Side-chain changes in a minibinder against a bacteriocin immunity protein

The target is a bacteriocin immunity protein from bacteria. All structures and binding effects described here are computed predictions, and none has been measured.

Target sequence: MENKVIKEIDNLLSLIEQYQLKGVHPQVNTLKELQYSLNHHIKLSTREKINIHNALFIPRGGLSELYYMDVNVVQMRFVNEQLSHAFDTIGKFLID

Starting design: SEAEIAETRDDIAFAQEYIARLKGYLRALAGVKGSPPYKFTDKILKKVQGLLARKQAKLKRLLS

A model of the two together, with the target as the first chain:
Amino acid sequence: MENKVIKEIDNLLSLIEQYQLKGVHPQVNTLKELQYSLNHHIKLSTREKINIHNALFIPRGGLSELYYMDVNVVQMRFVNEQLSHAFDTIGKFLID
Amino acid sequence: SEAEIAETRDDIAFAQEYIARLKGYLRALAGVKGSPPYKFTDKILKKVQGLLARKQAKLKRLLS
């Protein structure tokens, strides 16, 4: 559902900002563009979804390399589990 | 319909191109198969292969 994807994009953008996760500025821009399209009910073709997925998740600077380090193990696990959930939800939508 | 067939053929071509690209990335990562980037890219490849299979099945139905 697109509302679930919009929520997970918001959560992911918030996590990146709150925990100062670096090296993903192009991917943040792509996420904002995707969110704009979904909020305005712009229909995305399979081609467009694959291009977005490649821009977000393919290695060497992709979102898949994000990892949060904290001395507080509970906090570290919590943040990284939320990142993984957001990647999975957004990724499933794009390669559906 | 002809439009739906053309769209499905285009989807297949684009998925195949992405699979080739993902396989290229996996070859570049072959030295680090246990790494998170390799595992994630491999997972994505399997998902896109599933998408391709679904589009190929759709095309077969449209042509029958």
């Amino acid at each position: 559902m697109e509302n679930k994807v919009i929520k997970e994009i918001d959560n992911l953008l918030s996590l990146i900002e709150q925990y100062q996760l670096k090296g993903v500025h192009p991917q943040v821009n792509t996420l904002k563009e995707l969110q704009y399209s979904l909020n305005h009910h712009i229909k995305l073709s399979t081609r467009e979804k694959i291009n977005i997925h490649n821009a977000l998740f393919i290695p060497r600077g992709g979102l898949s390399e994000l990892y949060y380090m904290d001395v507080n193990v509970v906090q570290m696990r919590f943040v990284n589990e939320q990142l993984s959930h957001a990647f999975d939800t957004i990724g499933k939508f794009l390669i559906d | 319909s002809e439009a739906e067939i053309a769209e499905t053929r285009d989807d297949i071509a684009f998925a195949q191109e992405y699979i080739a690209r993902l396989k290229g990335y996996l070859r570049a990562l072959a030295g680090v198969k246990g790494s998170p980037p390799y595992k994630f890219t491999d997972k994505i490849l399997k998902k896109v292969q599933g998408l391709l299979a679904r589009k190929q099945a759709k095309l077969k139905r449209l042509l029958s």

The starting design is a 64-residue minibinder that lays two helices against the target. On helix 1, Asp11 rests on target Thr46 and Phe14 on target Arg47. Binder Tyr18 lies against target Ile50, Asn54 and Ile58, and forms hydrogen bonds to target His53 and the backbone of Asn54. Binder Leu22 and Tyr25 also meet Ile58, which sits in a target loop.

On helix 2, Phe40 covers target Phe57 and Ser64, Ile44 leans on target His53, and Lys47 forms a salt bridge with target Asp88. Binder Val48 and Leu51 both contact target Ile95. This design is the current lead at the outset, and every change below is made in the binder.

1. Ala15→Phe enlarges a helix 1 residue that only grazes target Ile50. Incorporating it is predicted to reduce affinity sharply. The candidate has no reliable docked structure, so the cause is uncertain, but there may be too little room here for an aromatic ring. Ala15 stays.

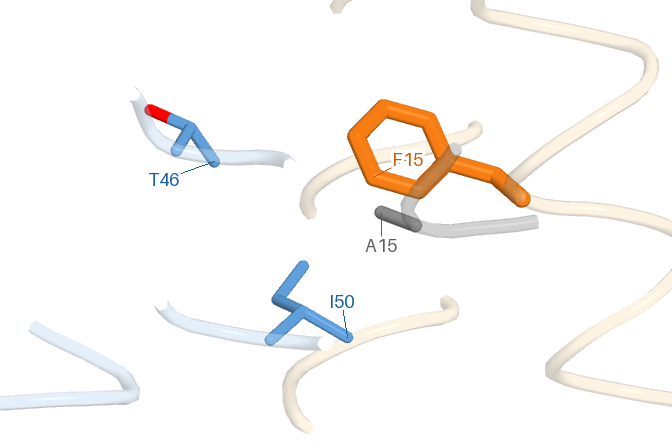
Ala15→Phe beside target Thr46 and Ile50, with the old side chain in gray, the new one in orange and target residues in blue. Only one of the repeated predictions is pictured each time, with dashes for its possible hydrogen bonds; some don't hold up in repeat predictions, and the text doesn't count them.

2. Pro37→Ala replaces a helix 2 proline in marginal contact with target Glu65. Once it is in the sequence, affinity is expected to be about the same. Alanine makes no lasting contact with the target, which suggests that the proline ring contributes little in this setting. The change is not kept.

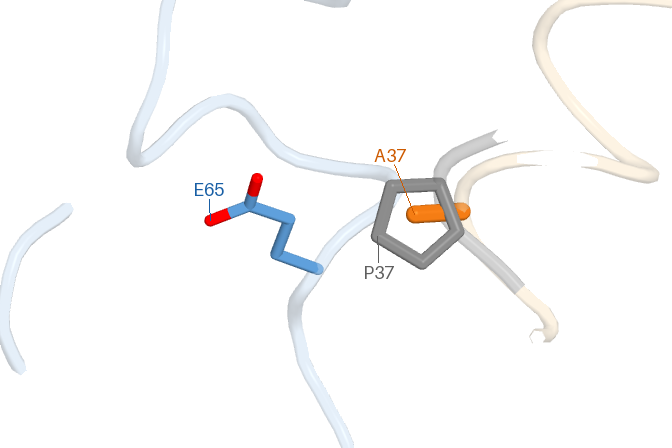
Pro37→Ala near target Glu65.

3. Leu51→Phe puts an aromatic ring on helix 2 where leucine meets target Ile95. The mutant's predicted binding is greatly diminished, and it cannot be placed on the target with confidence. Both side chains are hydrophobic, so the likely difficulty is the breadth and rigidity of the ring. The current lead stands.

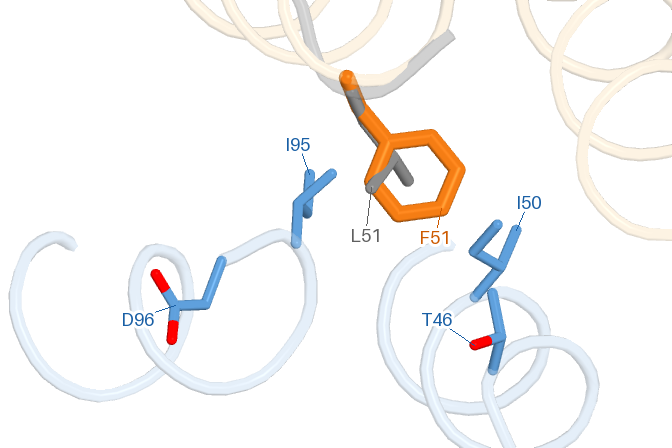
Leu51→Phe with target Thr46, Ile50, Ile95 and Asp96.

4. Asp11→Met exchanges the short, acidic helix 1 residue resting on target Thr46 for a longer, nonpolar one. In the computation, this change weakens binding severely, and no dependable bound arrangement emerges. A carboxylate can accept a hydrogen bond from threonine, and methionine is probably a poor substitute beside that polar group. Asp11 is retained.

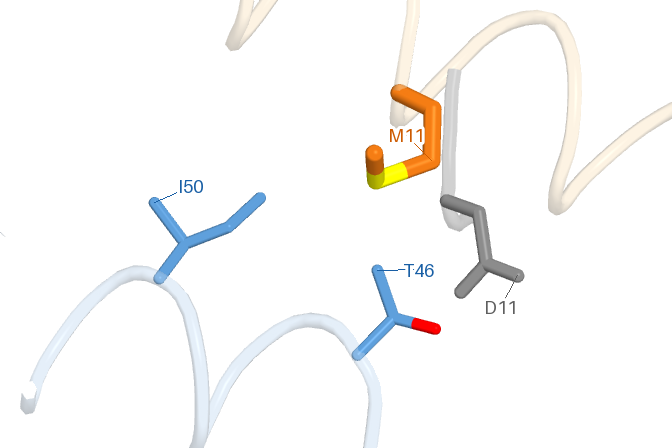
Asp11→Met beside target Thr46 and Ile50.

5. Pro37→Ile places a branched side chain where the helix 2 proline brushes target Glu65. For this candidate, the interface is predicted to bind much as before. Isoleucine settles against Glu65, binder Asp10 and Lys43 form salt bridges with target Arg47 and Asp88, and binder Lys55 hydrogen-bonds to target Thr46. The contacts do not explain why these additions bring no gain, and the change is set aside.

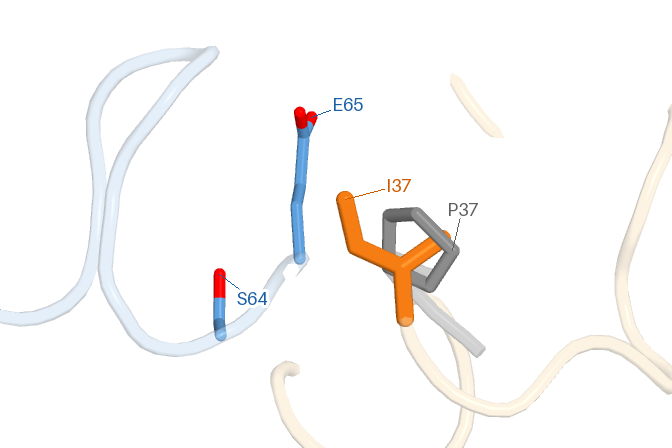
Pro37→Ile with target Ser64 and Glu65.

6. Leu22→Met alters one of the helix 1 residues lying on target Ile58. Between the current lead and this candidate, the prediction favors neither. Methionine finds no steady partner, and binder Tyr18 and Tyr25 also leave Ile58, while binder Asp10 pairs with target Arg47. Either the Ile58 contacts are worth little or the salt bridge offsets their loss. Leu22 stays.

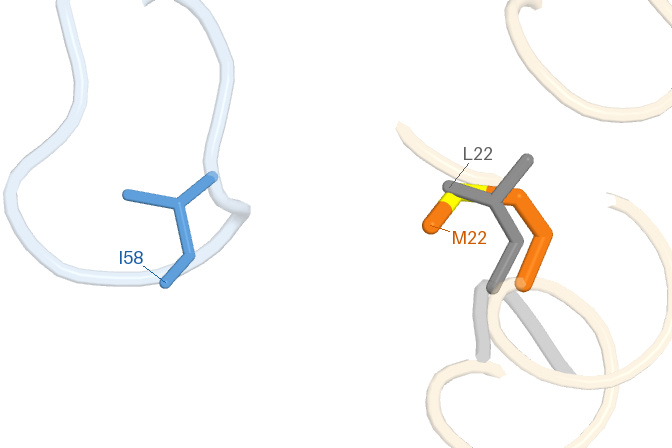
Leu22→Met next to target Ile58.

7. Lys47→Tyr removes the helix 2 charge that pairs with target Asp88. Incorporating it is not expected to alter affinity appreciably. The tyrosine lies against target Lys92 and Ile95, and binder Lys43 takes over the bridge to Asp88, which may cushion the loss. Binder Pro37 meets target Glu65, while binder Tyr18, Leu22 and Tyr25 release target Ile58. The candidate is not adopted.

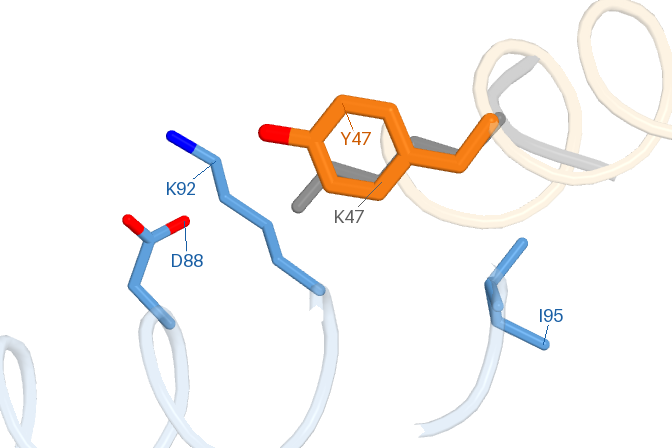
Lys47→Tyr with target Asp88, Lys92 and Ile95.

8. Leu29→Tyr changes a helix 1 residue that has no consistent contact with the target. With tyrosine in the sequence, predicted affinity is essentially unchanged. The ring just reaches target Glu65, probably too lightly to matter. Binder Asp10, Pro37 and Phe40 gain contacts with target Arg47, Glu65 and Phe87, respectively, without evident benefit. Leu29 is retained.

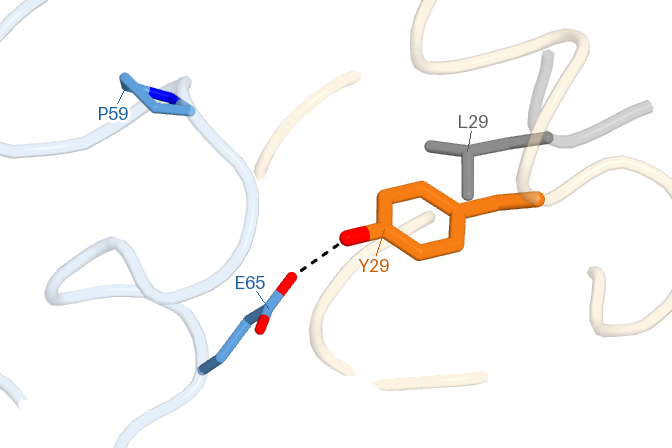
Leu29→Tyr near target Pro59 and Glu65.

9. Arg54→Glu reverses the charge of a helix 2 residue in light contact with target Ile95 and Asp96. Modelled binding is diminished in this mutant, and its position on the target is uncertain. Repulsion is a plausible cause, since the change would bring a carboxylate near the target's acidic last residue. Arg54 stays.

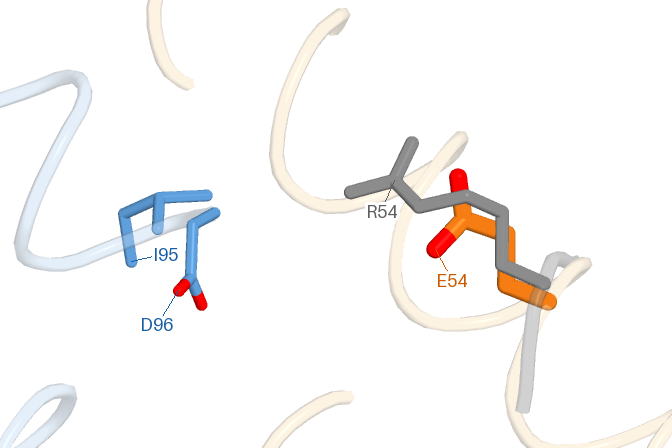
Arg54→Glu beside target Ile95 and Asp96.

10. Leu51→Val shortens the helix 2 side chain that contacts target Ile95. The calculation predicts much weaker binding and yields no trustworthy complex. Valine may fall short of Ile95, and its branching next to the backbone is less favorable in a helix. Together with the phenylalanine result, this suggests that the position needs reach without rigid bulk. The change is dropped.

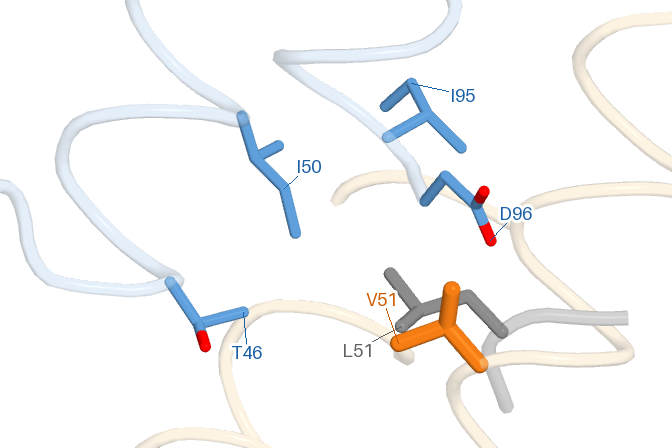
Leu51→Val with target Thr46, Ile50, Ile95 and Asp96.

11. Tyr25→Leu and Phe40→Tyr come together, the first where helix 1 meets target Ile58 and the second where helix 2 covers target Phe57 and Ser64. This candidate is predicted to bind worse, and its docking is unresolved. Losing the ring at position 25 or burying a hydroxyl at position 40 could each be costly, but their effects cannot be separated. Neither is kept.

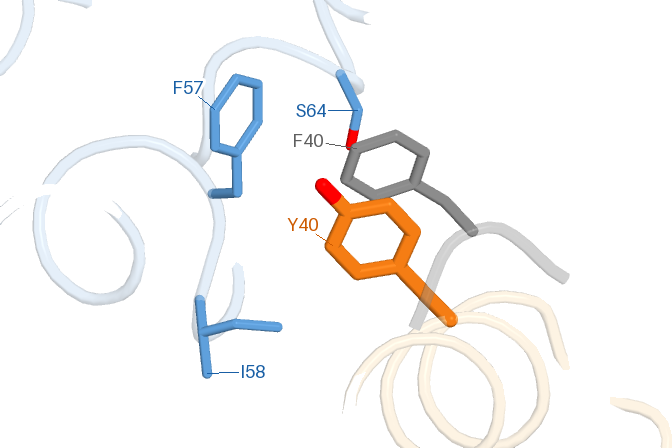
Phe40→Tyr with target Phe57, Ile58 and Ser64.

12. Tyr25→Trp widens the helix 1 ring that rests on target Ile58. Of the current lead and the candidate, neither is computed to be the better binder. Tryptophan spans target Ile58 and Pro59, but binder Tyr18 and Leu22 lose touch with Ile58, and Tyr18 gives up its hydrogen bond to the backbone of target Asn54. Gains and losses may cancel, and Tyr25 stays.

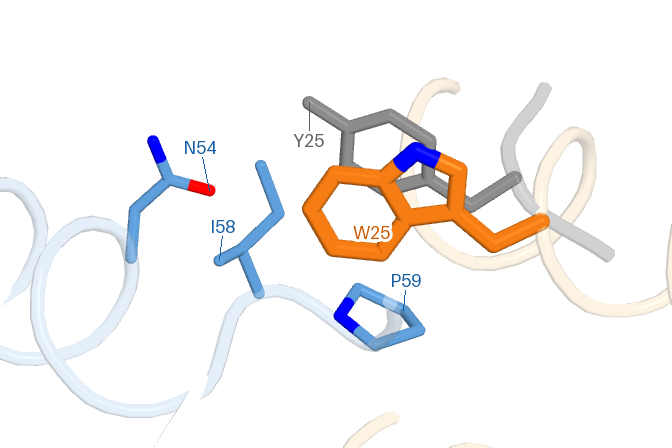
Tyr25→Trp with target Asn54, Ile58 and Pro59.

13. Ile44→Thr puts a smaller, polar side chain where helix 2 leans on target His53. Incorporating it is predicted to boost affinity greatly. Threonine still rests on His53, and the contacts change elsewhere. Binder Tyr25 gains a hydrogen bond to target Asn54, binder Pro37 settles on target Pro59 and Glu65, and binder Tyr18, Leu22 and Tyr25 leave target Ile58. Threonine may suit the polar histidine better, and its smaller size may let the helices seat differently. This candidate becomes the current lead.

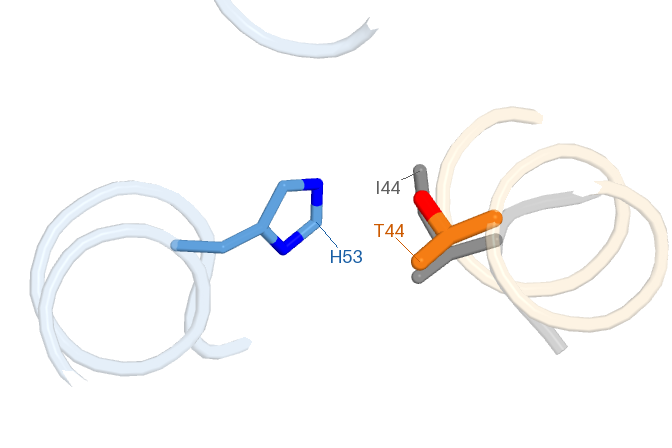
Ile44→Thr beside target His53.

14. Lys47→Met and Leu51→Lys together move a positive charge one turn along helix 2. In the current lead, Lys47 only skims target Asp88, Lys92 and Ile95, while Leu51 lies on Ile95. Once both changes are in the sequence, predicted affinity is higher. Met47 lies against target Lys92 and Ile95, and Lys51 hydrogen-bonds to the Ile95 backbone. Binder Tyr18 and Thr44 also reach Ile95, although binder Arg54 loses a hydrogen bond to the backbone of target Asp96. Engaging both the side chain and the backbone of Ile95 may account for the gain, but neither change can be credited alone. Both are carried forward.

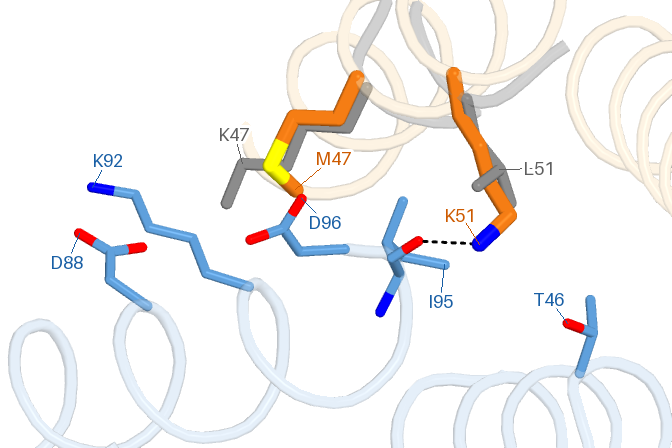
Lys47→Met and Leu51→Lys with target Thr46, Asp88, Lys92, Ile95 and Asp96.

15. Phe14→Ala removes the helix 1 ring that lies against target Arg47. The mutant's predicted binding is enhanced. Alanine still touches Arg47, which now forms salt bridges with binder Asp10 and Glu17, and binder Lys51 comes against target Thr46. Removing the ring probably gives the arginine better access to the acidic residues on either side. The change joins the current lead.

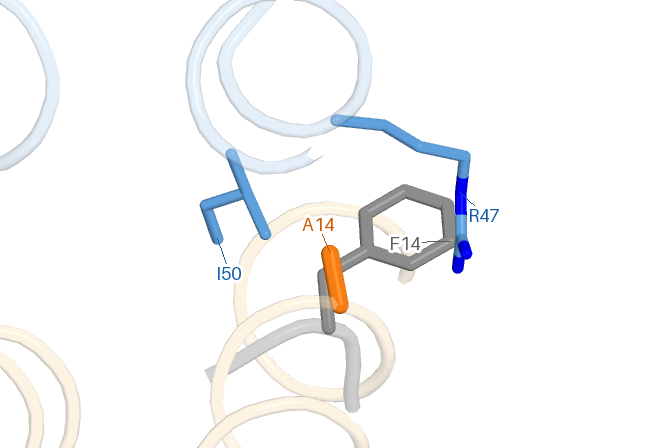
Phe14→Ala beside target Arg47 and Ile50.

16. Lys51→Met takes the charge from the helix 2 residue that touches target Thr46 and hydrogen-bonds to the backbone of target Ile95. For this candidate, the modelled interface binds about equally well. Methionine gives up the hydrogen bond but contacts target Thr46, Ile50 and Ile95, and binder Met47 picks up target Lys92. Nonpolar contact seems to compensate, consistent with a position where length and flexibility matter more than charge. Lys51 stays.

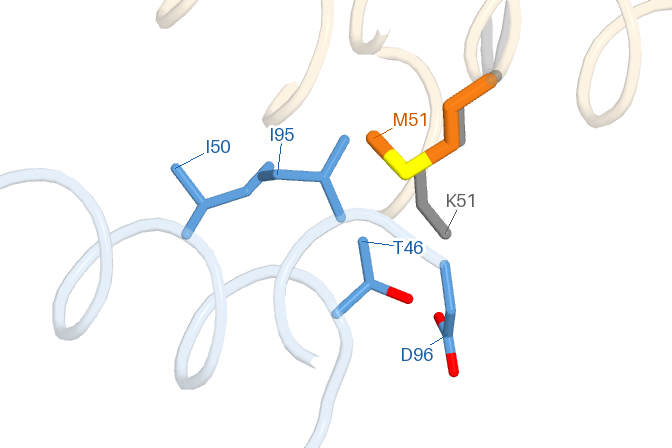
Lys51→Met with target Thr46, Ile50, Ile95 and Asp96.

17. Tyr25→Trp and Phe40→Gln change a ring on each helix. In the current lead, Tyr25 hydrogen-bonds to target Asn54 and rests on target Pro59, while Phe40 meets target Phe57, Ser64 and Phe87. Of the two designs, the better predicted binder is the current lead. Trp25 covers target Ile58 and Pro59 without the hydrogen bond, and Gln40 keeps only Ser64. Lost aromatic packing is a likely cause, since Tyr25→Trp alone was neutral. That comparison, however, used a lead lacking the Tyr25 hydrogen bond, so both changes may contribute here. Neither is kept.

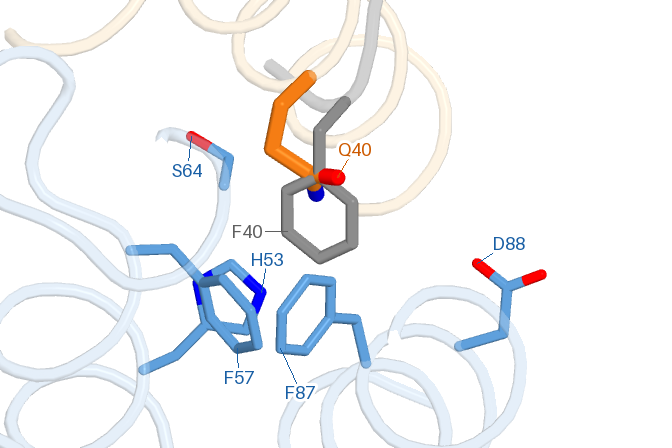
Phe40→Gln with target His53, Phe57, Ser64, Phe87 and Asp88.

18. Asp11→Pro replaces the helix 1 aspartate, which in the current lead both touches and hydrogen-bonds to target Thr46. In the computation, the change weakens binding. Proline stays against Thr46 but makes no hydrogen bond. Binder Lys51 leaves Thr46 and bonds to the backbone of target Asp96, while binder Asp10 and Met47 add packing against target Arg47 and Lys92. As with methionine at position 11, loss of the polar partner for Thr46 is a likely cost, and proline may also strain the helix. Asp11 is retained.

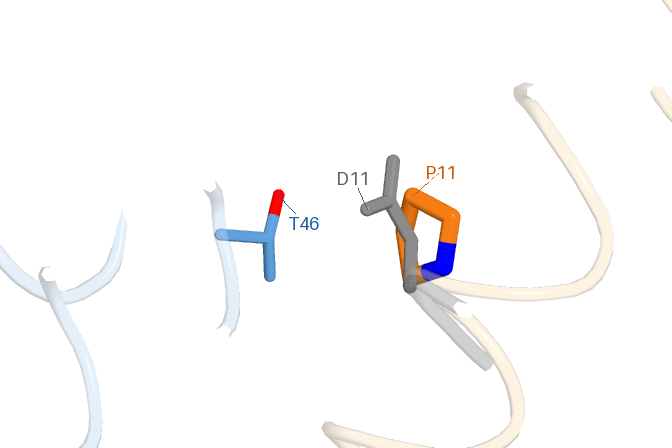
Asp11→Pro beside target Thr46.

The best design overall is candidate 15, which carries Phe14→Ala, Ile44→Thr, Lys47→Met and Leu51→Lys. It is predicted to bind far better than the starting design, and its interface is modelled with confidence.

Final design: SEAEIAETRDDIAAAQEYIARLKGYLRALAGVKGSPPYKFTDKTLKMVQGKLARKQAKLKRLLS

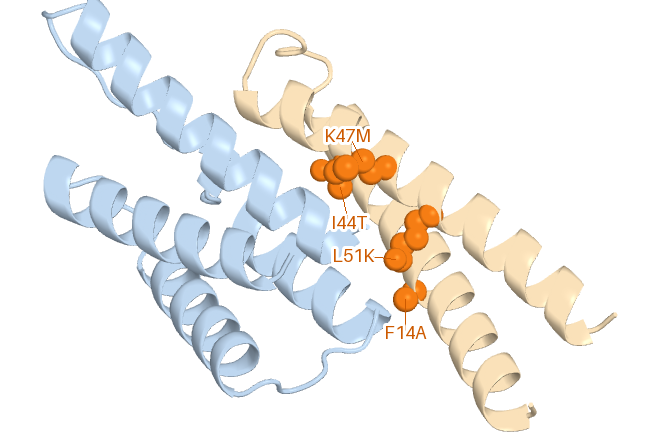
The whole final complex, with the target in pale blue, the binder in pale orange and the side chains that differ from the start as orange spheres.

On helix 1, the predictions favor acidic residues facing target Thr46 and Arg47. Binder Asp11 partners the threonine, and Asp10 and Glu17 pair with the arginine, with a small residue between them at position 14. Further along, tyrosines combine packing with hydrogen bonding: binder Tyr18 engages target Ile50, His53, Asn54 and Ile95, and binder Tyr25 engages target Asn54 and Pro59. Contact with target Ile58 appears dispensable. Binder Leu29 and Pro37 also rest on Pro59, although replacing either made little predicted difference in the starting design.

On helix 2, the predictions favor threonine over isoleucine at position 44, against target His53, and support keeping Phe40 against target Phe57 and Phe87. Binder Lys43 supplies the salt bridge to target Asp88. Target Ile95 is best served by binder Met47 and Val48 together with a long, flexible side chain at position 51, either lysine or methionine.

The predictions disfavor a bulky ring at binder position 15, phenylalanine or valine at 51, methionine or proline at 11, and a negative charge at 54. They also disfavor both of the paired replacements of binder Tyr25 and Phe40.